Substitutions in an antibody Fv designed against a retrotransposon gag domain-containing protein

The target was the retrotransposon gag domain-containing protein of Austropuccinia psidii MF-1.

Target sequence: MGQALLKEVPKLKEWPHLSGEGEYDHMEFIRGIELIKEDFKLLDRLVKSRFNTLFTKSAHRWYIKLSQEHGNQSWTWWKAQIINKWANDAWRLKVETAFESTKCNADKDKALP

Starting Fv, numbered sequentially along each chain: VH: QVELVQSGAEVKKPGESLKISCKGSGYTFTSYFIGWVRQAPGKGLEWMGIIDISDGGTRYSPSFQGQVTISADKSISTAYLQWSSLKASDTAMYYCATLIILLQALDYWGQGTLVTVSS VL: DIALTQPASVSGSPGQSITISCTGTSSDVRNYNFGSWYQQHPGKAPKLMIYDVSKRPSGVSNRFSGSKSGNTASLTISGLQAEDEADYYCSSFDYPTLHVVFGGGTKLTVL

This is the structural model for those sequences.
């Protein structure tokens, strides 16, 4: 098996964590997981087995509830749920600002002082 | 700016296979979730399913589960819709569109691919 | 799941306001987020006009407005123009299943 990677999967403390409280970045969490998943060719099951440690505080309680209600779900499903629940205010503002900026450009075609 | 470019129109016979494509560019701050929508001639829009092109994860509408295959090639930012055996009832316009989770809506649409299956 | 019912057609004269309704037939709590609207001209791809009940994406005229009361979403077009003649679809997104649901569509005719 000459195709095996030589490097070891990062230890849990080196994985991204999501608390849902204070300063957090849901997209950094998602991208950090996706980078590890791609680099080590991890199956969804192996990523999900770490969730109990990676979600902390409010996000951990949310994770437990969703896991119990919806059972075994793919990484794609979890990514969508994380975005829906934990998109932080900065990200929401960034998305809304992109729409408002283009809308304001259309309105600014009128003469302004 | 996001742009979705679909492959050209297809004329096929029943029983033939087909794979059509949707190539995207310009994604800067949203997930690469691509949805497929069917519109039969003179009819409304029908949801077929979604793919996350970053890892190939799919979810199909119950009406299309087992009827088509949705796939992706992340390296070229392309999603695919595929039939193993076309039917005359597959004659329709097929659109791809970006699903932006935060907006809960299909924001950018491809130009469509007309598939005609004639007996 | 949700079914979205729209009138088959509506019509109006240039300069008038018209409203297209979209009524959900399910009280499932997952459906409380329906409120997207798409415009489709003949031979063209649909275009997102309204999302999240009343928000407009960039490039959509403020003549288009959305609202919702109970299980009915509404698209209102003020200052009706000839180019507004098109098919209009309401839509809901169900995030637990990642499915989109479309209404049957409404043909708007500008007289």
């Amino acid at each position: 098996m000459g195709q095996a990677l030589l490097k070891e999967v990062p230890k849990l403390k080196e994985w991204p964590h999501l608390s849902g409280e204070g300063e957090y970045d849901h997209m950094e969490f998602i991208r950090g997981i996706e980078l590890i998943k791609e680099d080590f060719k991890l199956l969804d099951r192996l990523v999900k087995s770490r969730f109990n440690t990676l979600f902390t505080k409010s996000a951990h309680r949310w994770y437990i509830k969703l896991s119990q209600e919806h059972g075994n779900q793919s990484w794609t499903w979890w990514k969508a749920q994380i975005i829906n629940k934990w998109a932080n205010d900065a990200w929401r503002l960034k998305v809304e600002t992109a729409f408002e900026s283009t809308k304001c450009n259309a309105d600014k075609d009128k003469a302004l002082p | 700016q996001v742009e979705l470019v679909q492959s050209g129109a297809e004329v096929k016979k029943p029983g033939e296979s087909l794979k059509i494509s949707c190539k995207g560019s310009g994604y800067t701050f949203t997930s690469y979730f691509i949805g497929w929508v069917r519109q039969a001639p003179g009819k409304g829009l029908e949801w077929m399913g979604i793919i996350d092109i970053s890892d190939g994860g799919t979810r199909y509408s119950p009406s299309f589960q087992g009827q088509v295959t949705i796939s992706a090639d992340k390296s070229i930012s392309t999603a695919y819709l595929q039939w193993s055996s076309l039917k005359a009832s597959d004659t329709a316009m097929y659109y791809c569109a970006t699903l932006i989770i935060l907006l809960q809506a299909l924001d950018y649409w491809g130009q469509g691919t007309l598939v005609t299956v004639s007996s | 799941d949700i079914a979205l019912t729209q009138p088959a057609s509506v019509s109006g004269s240039p300069g008038q306001s018209i409203t297209i309704s979209c009524t959900g037939t399910s009280s499932d709590v997952r459906n409380y987020n329906f409120g997207s609207w798409y415009q489709q001209h003949p031979g063209k791809a649909p275009k997102l006009m309204i999302y999240d009940v009343s928000k407009r994406p960039s490039g959509v005229s403020n003549r288009f407005s959305g609202s919702k009361s109970g299980n009915t979403a509404s698209l209102t077009i003020s200052g009706l123009q000839a180019e507004d003649e098109a098919d209009y679809y309401c839509s809901s997104f169900d995030y637990p299943t990642l499915h989109v649901v479309f209404g049957g569509g409404t043909k708007l005719t500008v007289l």

Nothing here rests on binding measurements; every structure and outcome was predicted.

The first candidate, VH p.Phe29Ser in CDR-H1, outperformed the starting Fv in silico and became the parent sequence. Phenylalanine had rested against target Trp91 and Val95, whereas serine made no lasting contact, and VL Ser58 now met target Cys104. These contacts did not clearly explain why giving up hydrophobic packing helped.

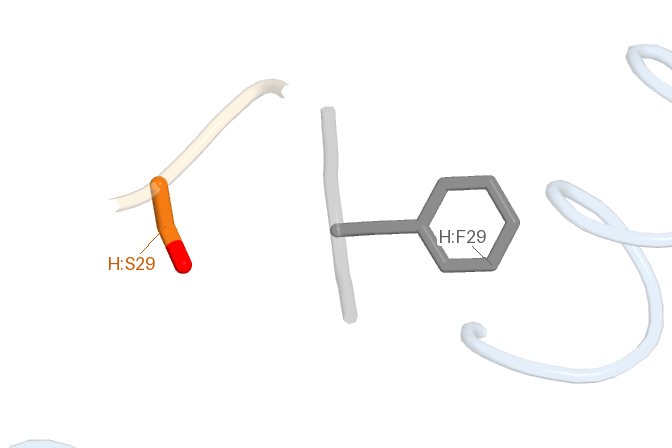
VH p.Phe29Ser, with the old side chain gray and the new one orange; target residues, blue in other close-ups, are too distant to appear. The close-ups each come from a single predicted structure, whose polar contacts are dashed; some don't hold up in repeat predictions, and the text doesn't count them.

VL p.Leu98Phe in CDR-L3 gave a far poorer predicted binder and was dropped. Leucine had nestled against target Thr76, Trp77 and Ala80, but with phenylalanine the Fv could not be placed reliably. The rigid ring was probably too bulky for this helical surface.

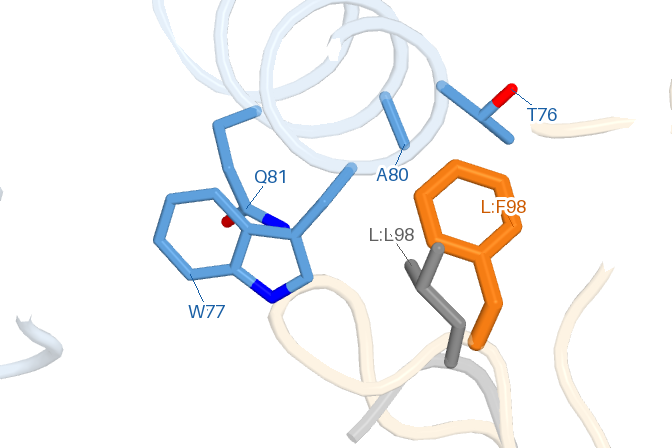
VL p.Leu98Phe, overlaid on the earlier pose beside target Thr76, Trp77, Ala80 and Gln81.

With VH p.Leu102Thr in CDR-H3, the candidate underperformed severely in silico and was set aside. Leucine had lain among target Ile83, Ala87, Arg92 and Val95, and no dependable binding arrangement emerged without it. The shorter, more polar threonine presumably could not fill this largely nonpolar patch.

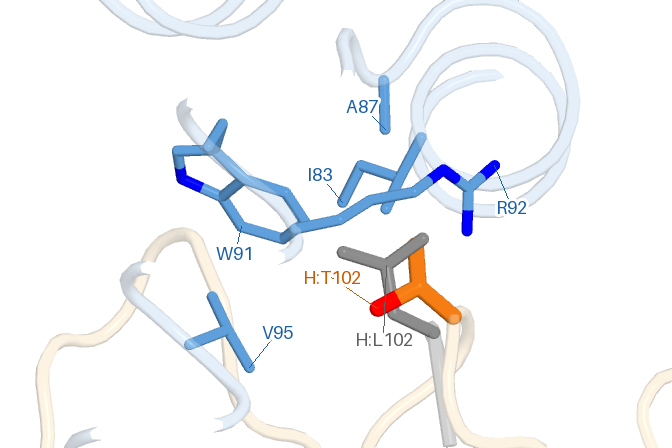
VH p.Leu102Thr with target Ile83, Ala87, Trp91, Arg92 and Val95.

VH p.Asp52Gly + VL p.Tyr95Pro, in CDR-H2 and CDR-L3, produced a better predicted binder, and both were carried forward. Aspartate had formed a salt bridge with target Lys79 but sat near the similarly charged target Glu34. Glycine lost both interactions and only grazed target Thr76. Proline kept tyrosine's backbone hydrogen bond to target Gln81 and still lay against target Asn84, though without a hydrogen bond there. Relief of repulsion may have helped, but neither substitution was tested alone.

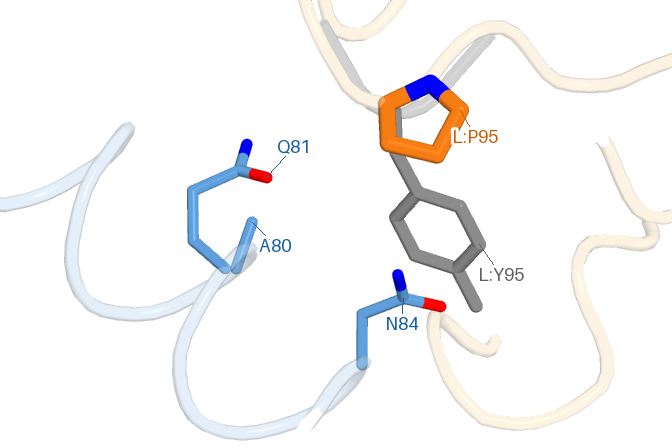
VL p.Tyr95Pro with target Ala80, Gln81 and Asn84.

VH p.Gly52Val underperformed the new parent sequence in silico, so glycine stayed. Valine merely brushed target Thr76 and Lys79, while VH Ser54 lost its hydrogen bond to target Glu34, and VH Phe33 and Asp55 parted from target Thr76 and Trp75, respectively. The branched side chain may have displaced its neighbours.

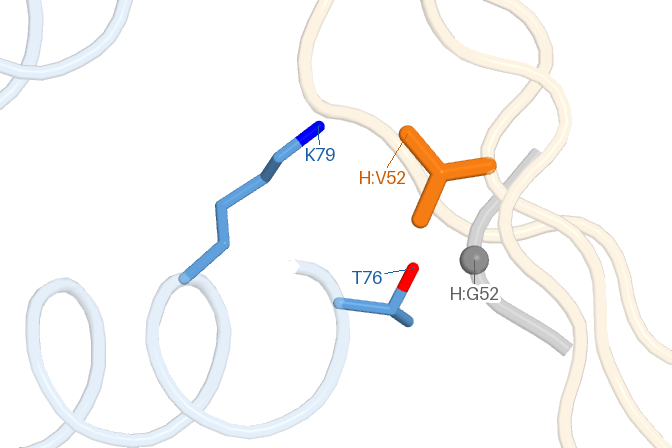
VH p.Gly52Val with target Thr76 and Lys79.

The candidate carrying VH p.Phe33Val in CDR-H1 was a poorer predicted binder and was not kept. The ring had spanned target Thr76, Lys79 and Ala80, of which valine reached only Thr76. The Fv shifted, and VH Ser54 lost its hydrogen bonds to target Glu34 and Lys79, suggesting that the ring helped seat the neighbouring loop.

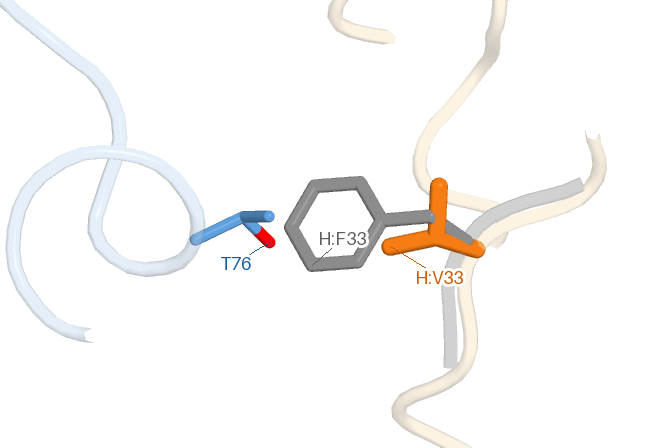
VH p.Phe33Val with target Thr76.

VL p.Pro95Val outperformed the parent sequence in silico and was adopted. Like proline, valine made a backbone hydrogen bond to target Gln81 and leaned on target Asn84. Elsewhere, VH Leu102 regained contact with target Ile83, while VL Leu98 left target Ala80. With the local contacts unchanged, the benefit may have come from a subtle adjustment of the loops.

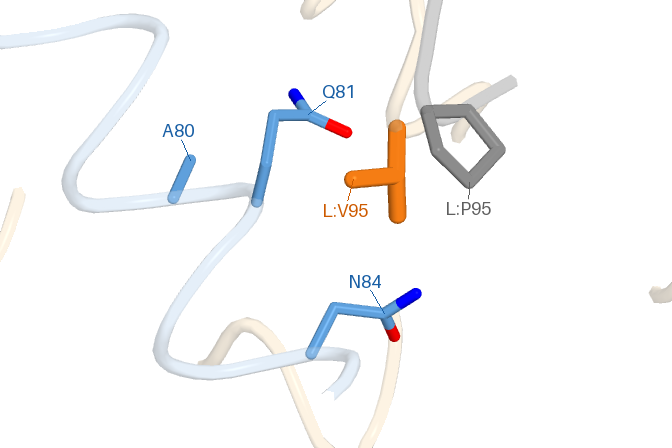
VL p.Pro95Val with target Ala80, Gln81 and Asn84.

VH p.Phe33Met yielded a far poorer predicted binder, and phenylalanine remained. Methionine held on to target Thr76 but not Lys79 or Ala80. The Fv moved, and VH Ser54 again lost its bond to target Glu34. As with valine, hydrophobicity alone seemed unable to replace a broad, flat ring.

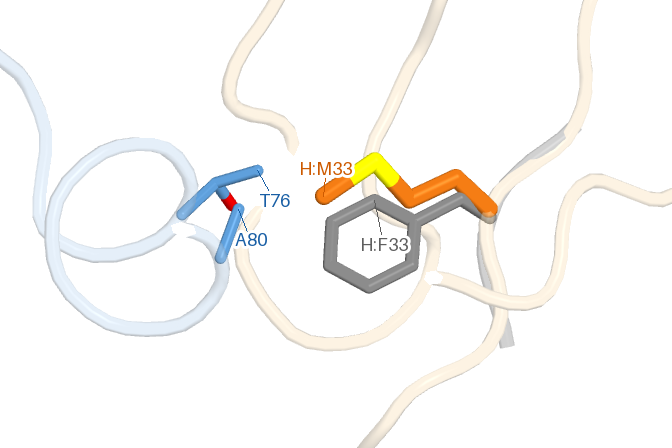
VH p.Phe33Met with target Thr76 and Ala80.

In CDR-H3, VH p.Ile101Tyr underperformed by a wide margin in silico and was discarded. Isoleucine had fitted against target Ala80, Ile83 and Asn84. Tyrosine instead met target Trp91 and Val95 in a shifted complex, where VH Leu102 lost target Ala87, Arg92 and Val95. The larger side chain probably did not fit the original site.

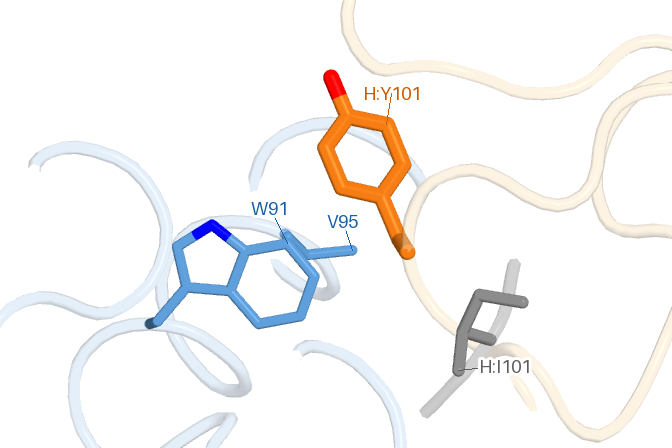
VH p.Ile101Tyr with target Trp91 and Val95.

VH p.Gly52Ser + VL p.Tyr51Arg made a better predicted binder, which became the parent sequence. Serine added a hydrogen bond to target Lys79 without placing a negative charge near target Glu34. In the VL framework, arginine preserved tyrosine's packing against target Phe99 and added a salt bridge to target Glu96. Either gain could have contributed, and their effects were not separated.

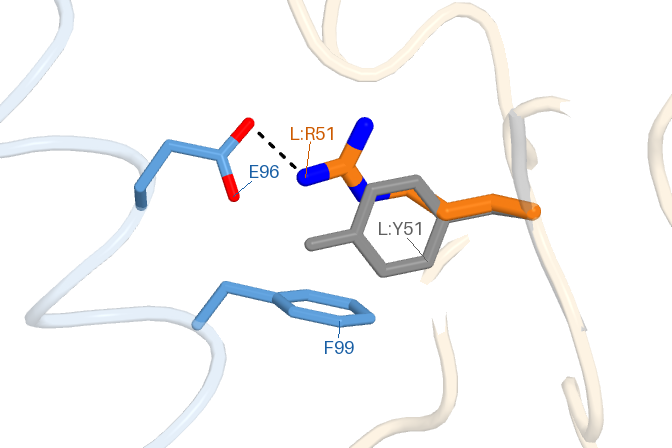
VL p.Tyr51Arg with target Glu96 and Phe99.

VH p.Asp107Asn in CDR-H3 underperformed in silico and was not retained. Aspartate had only skimmed target Phe99, and asparagine had no consistent partner. Yet the Fv repositioned, separating VH Ile101, Leu102 and Leu103 from target Asn84, Ile83 and Val95, respectively, while other contacts formed. The charge may have helped maintain the loop's shape.

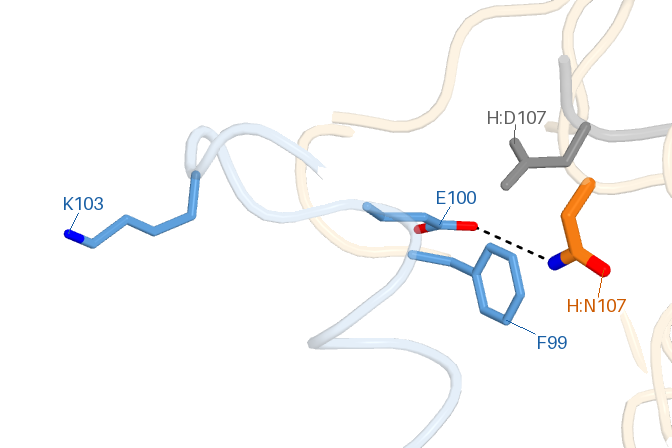
VH p.Asp107Asn with target Phe99, Glu100 and Lys103.

Combining VH p.Tyr27Glu + VH p.Gln104Thr, in CDR-H1 and CDR-H3, gave a poorer predicted binder, so neither was kept. Tyrosine's faint contact with target Lys110 and glutamine's hydrogen bond to target Asn84 disappeared as the Fv shifted, and neither replacement engaged the target steadily. Threonine may have been too short to bond, although the glutamate could also have been responsible for the decline.

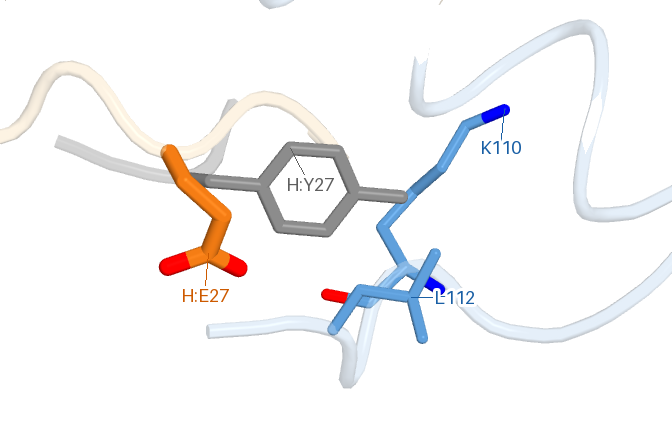
VH p.Tyr27Glu with target Lys110 and Leu112.

The candidate with VH p.Tyr108Ser + VL p.Arg51Asn underperformed in silico, leaving the parent sequence unchanged. The CDR-H3 tyrosine had lightly touched target Lys103, while arginine had engaged target Glu96 and Phe99. Neither shorter replacement held a contact. Losing arginine's charge and reach was a plausible cause, though not an isolated one.

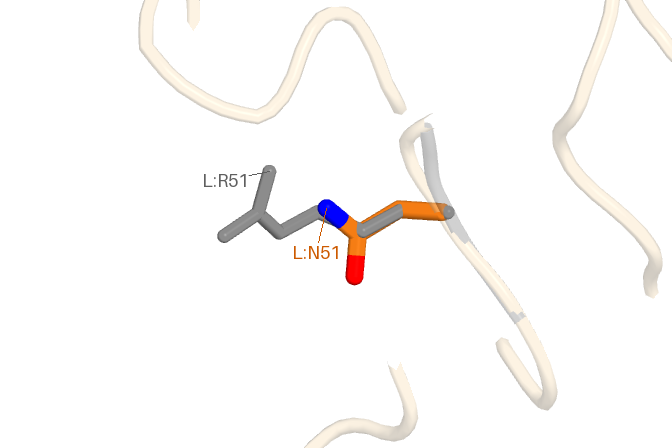
VL p.Arg51Asn, with no target residue near enough to be drawn.

VL p.Pro96Phe + VL p.Leu98Phe in CDR-L3 resulted in a far poorer predicted binder and was rejected. Proline had made a backbone hydrogen bond to target Trp77, and leucine had rested on target Trp77 and Ala80. No reliable complex was obtained with both rings. VL p.Leu98Phe had already had that effect alone, so the cost of replacing proline remained unknown.

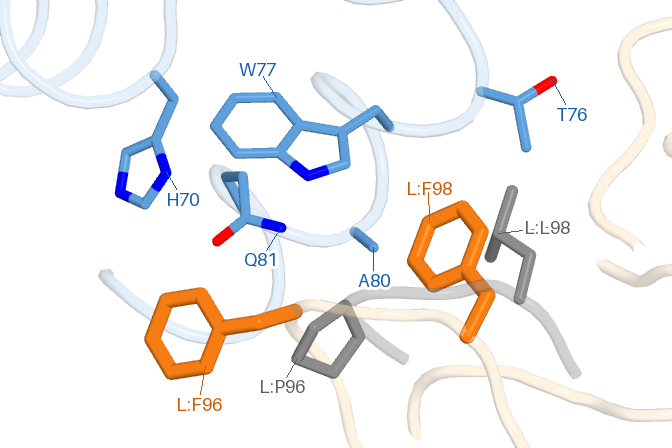
VL p.Pro96Phe + VL p.Leu98Phe with target His70, Thr76, Trp77, Ala80 and Gln81.

The highest-ranked candidate differed from the starting Fv by VH p.Phe29Ser + VH p.Asp52Ser + VL p.Tyr51Arg + VL p.Tyr95Val. It was a far better predicted binder than the start, with a confidently modelled interface.

Final sequence: VH: QVELVQSGAEVKKPGESLKISCKGSGYTSTSYFIGWVRQAPGKGLEWMGIISISDGGTRYSPSFQGQVTISADKSISTAYLQWSSLKASDTAMYYCATLIILLQALDYWGQGTLVTVSS VL: DIALTQPASVSGSPGQSITISCTGTSSDVRNYNFGSWYQQHPGKAPKLMIRDVSKRPSGVSNRFSGSKSGNTASLTISGLQAEDEADYYCSSFDVPTLHVVFGGGTKLTVL

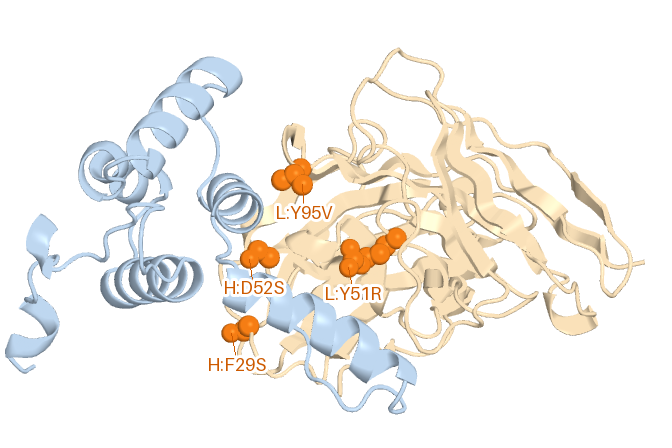
The whole final complex, with the target pale blue, the Fv pale orange and side chains that differ from the start as orange spheres.

Overall, the predictions favored closely fitted hydrophobic side chains along the target's helices: an aromatic ring at VH position 33 near target Ala80, VH Ile101 and Leu102 across the surface from target Ala80 to Val95, and VL Leu98 against target Trp77. They also preferred valine to proline at VL position 95, and serine to phenylalanine at VH position 29.

Around that core, on the less direct evidence of paired substitutions, they favored a small, uncharged hydrogen-bonding residue at VH position 52 facing target Lys79, a long cationic residue at VL position 51 reaching target Glu96 and Phe99, and VH Gln104 bonded to target Asn84. They argued against aromatic bulk at VH position 101 or VL position 98, a short polar residue at VH position 102, valine at VH position 52, and removing either the ring of VH Phe33 or the charge of VH Asp107.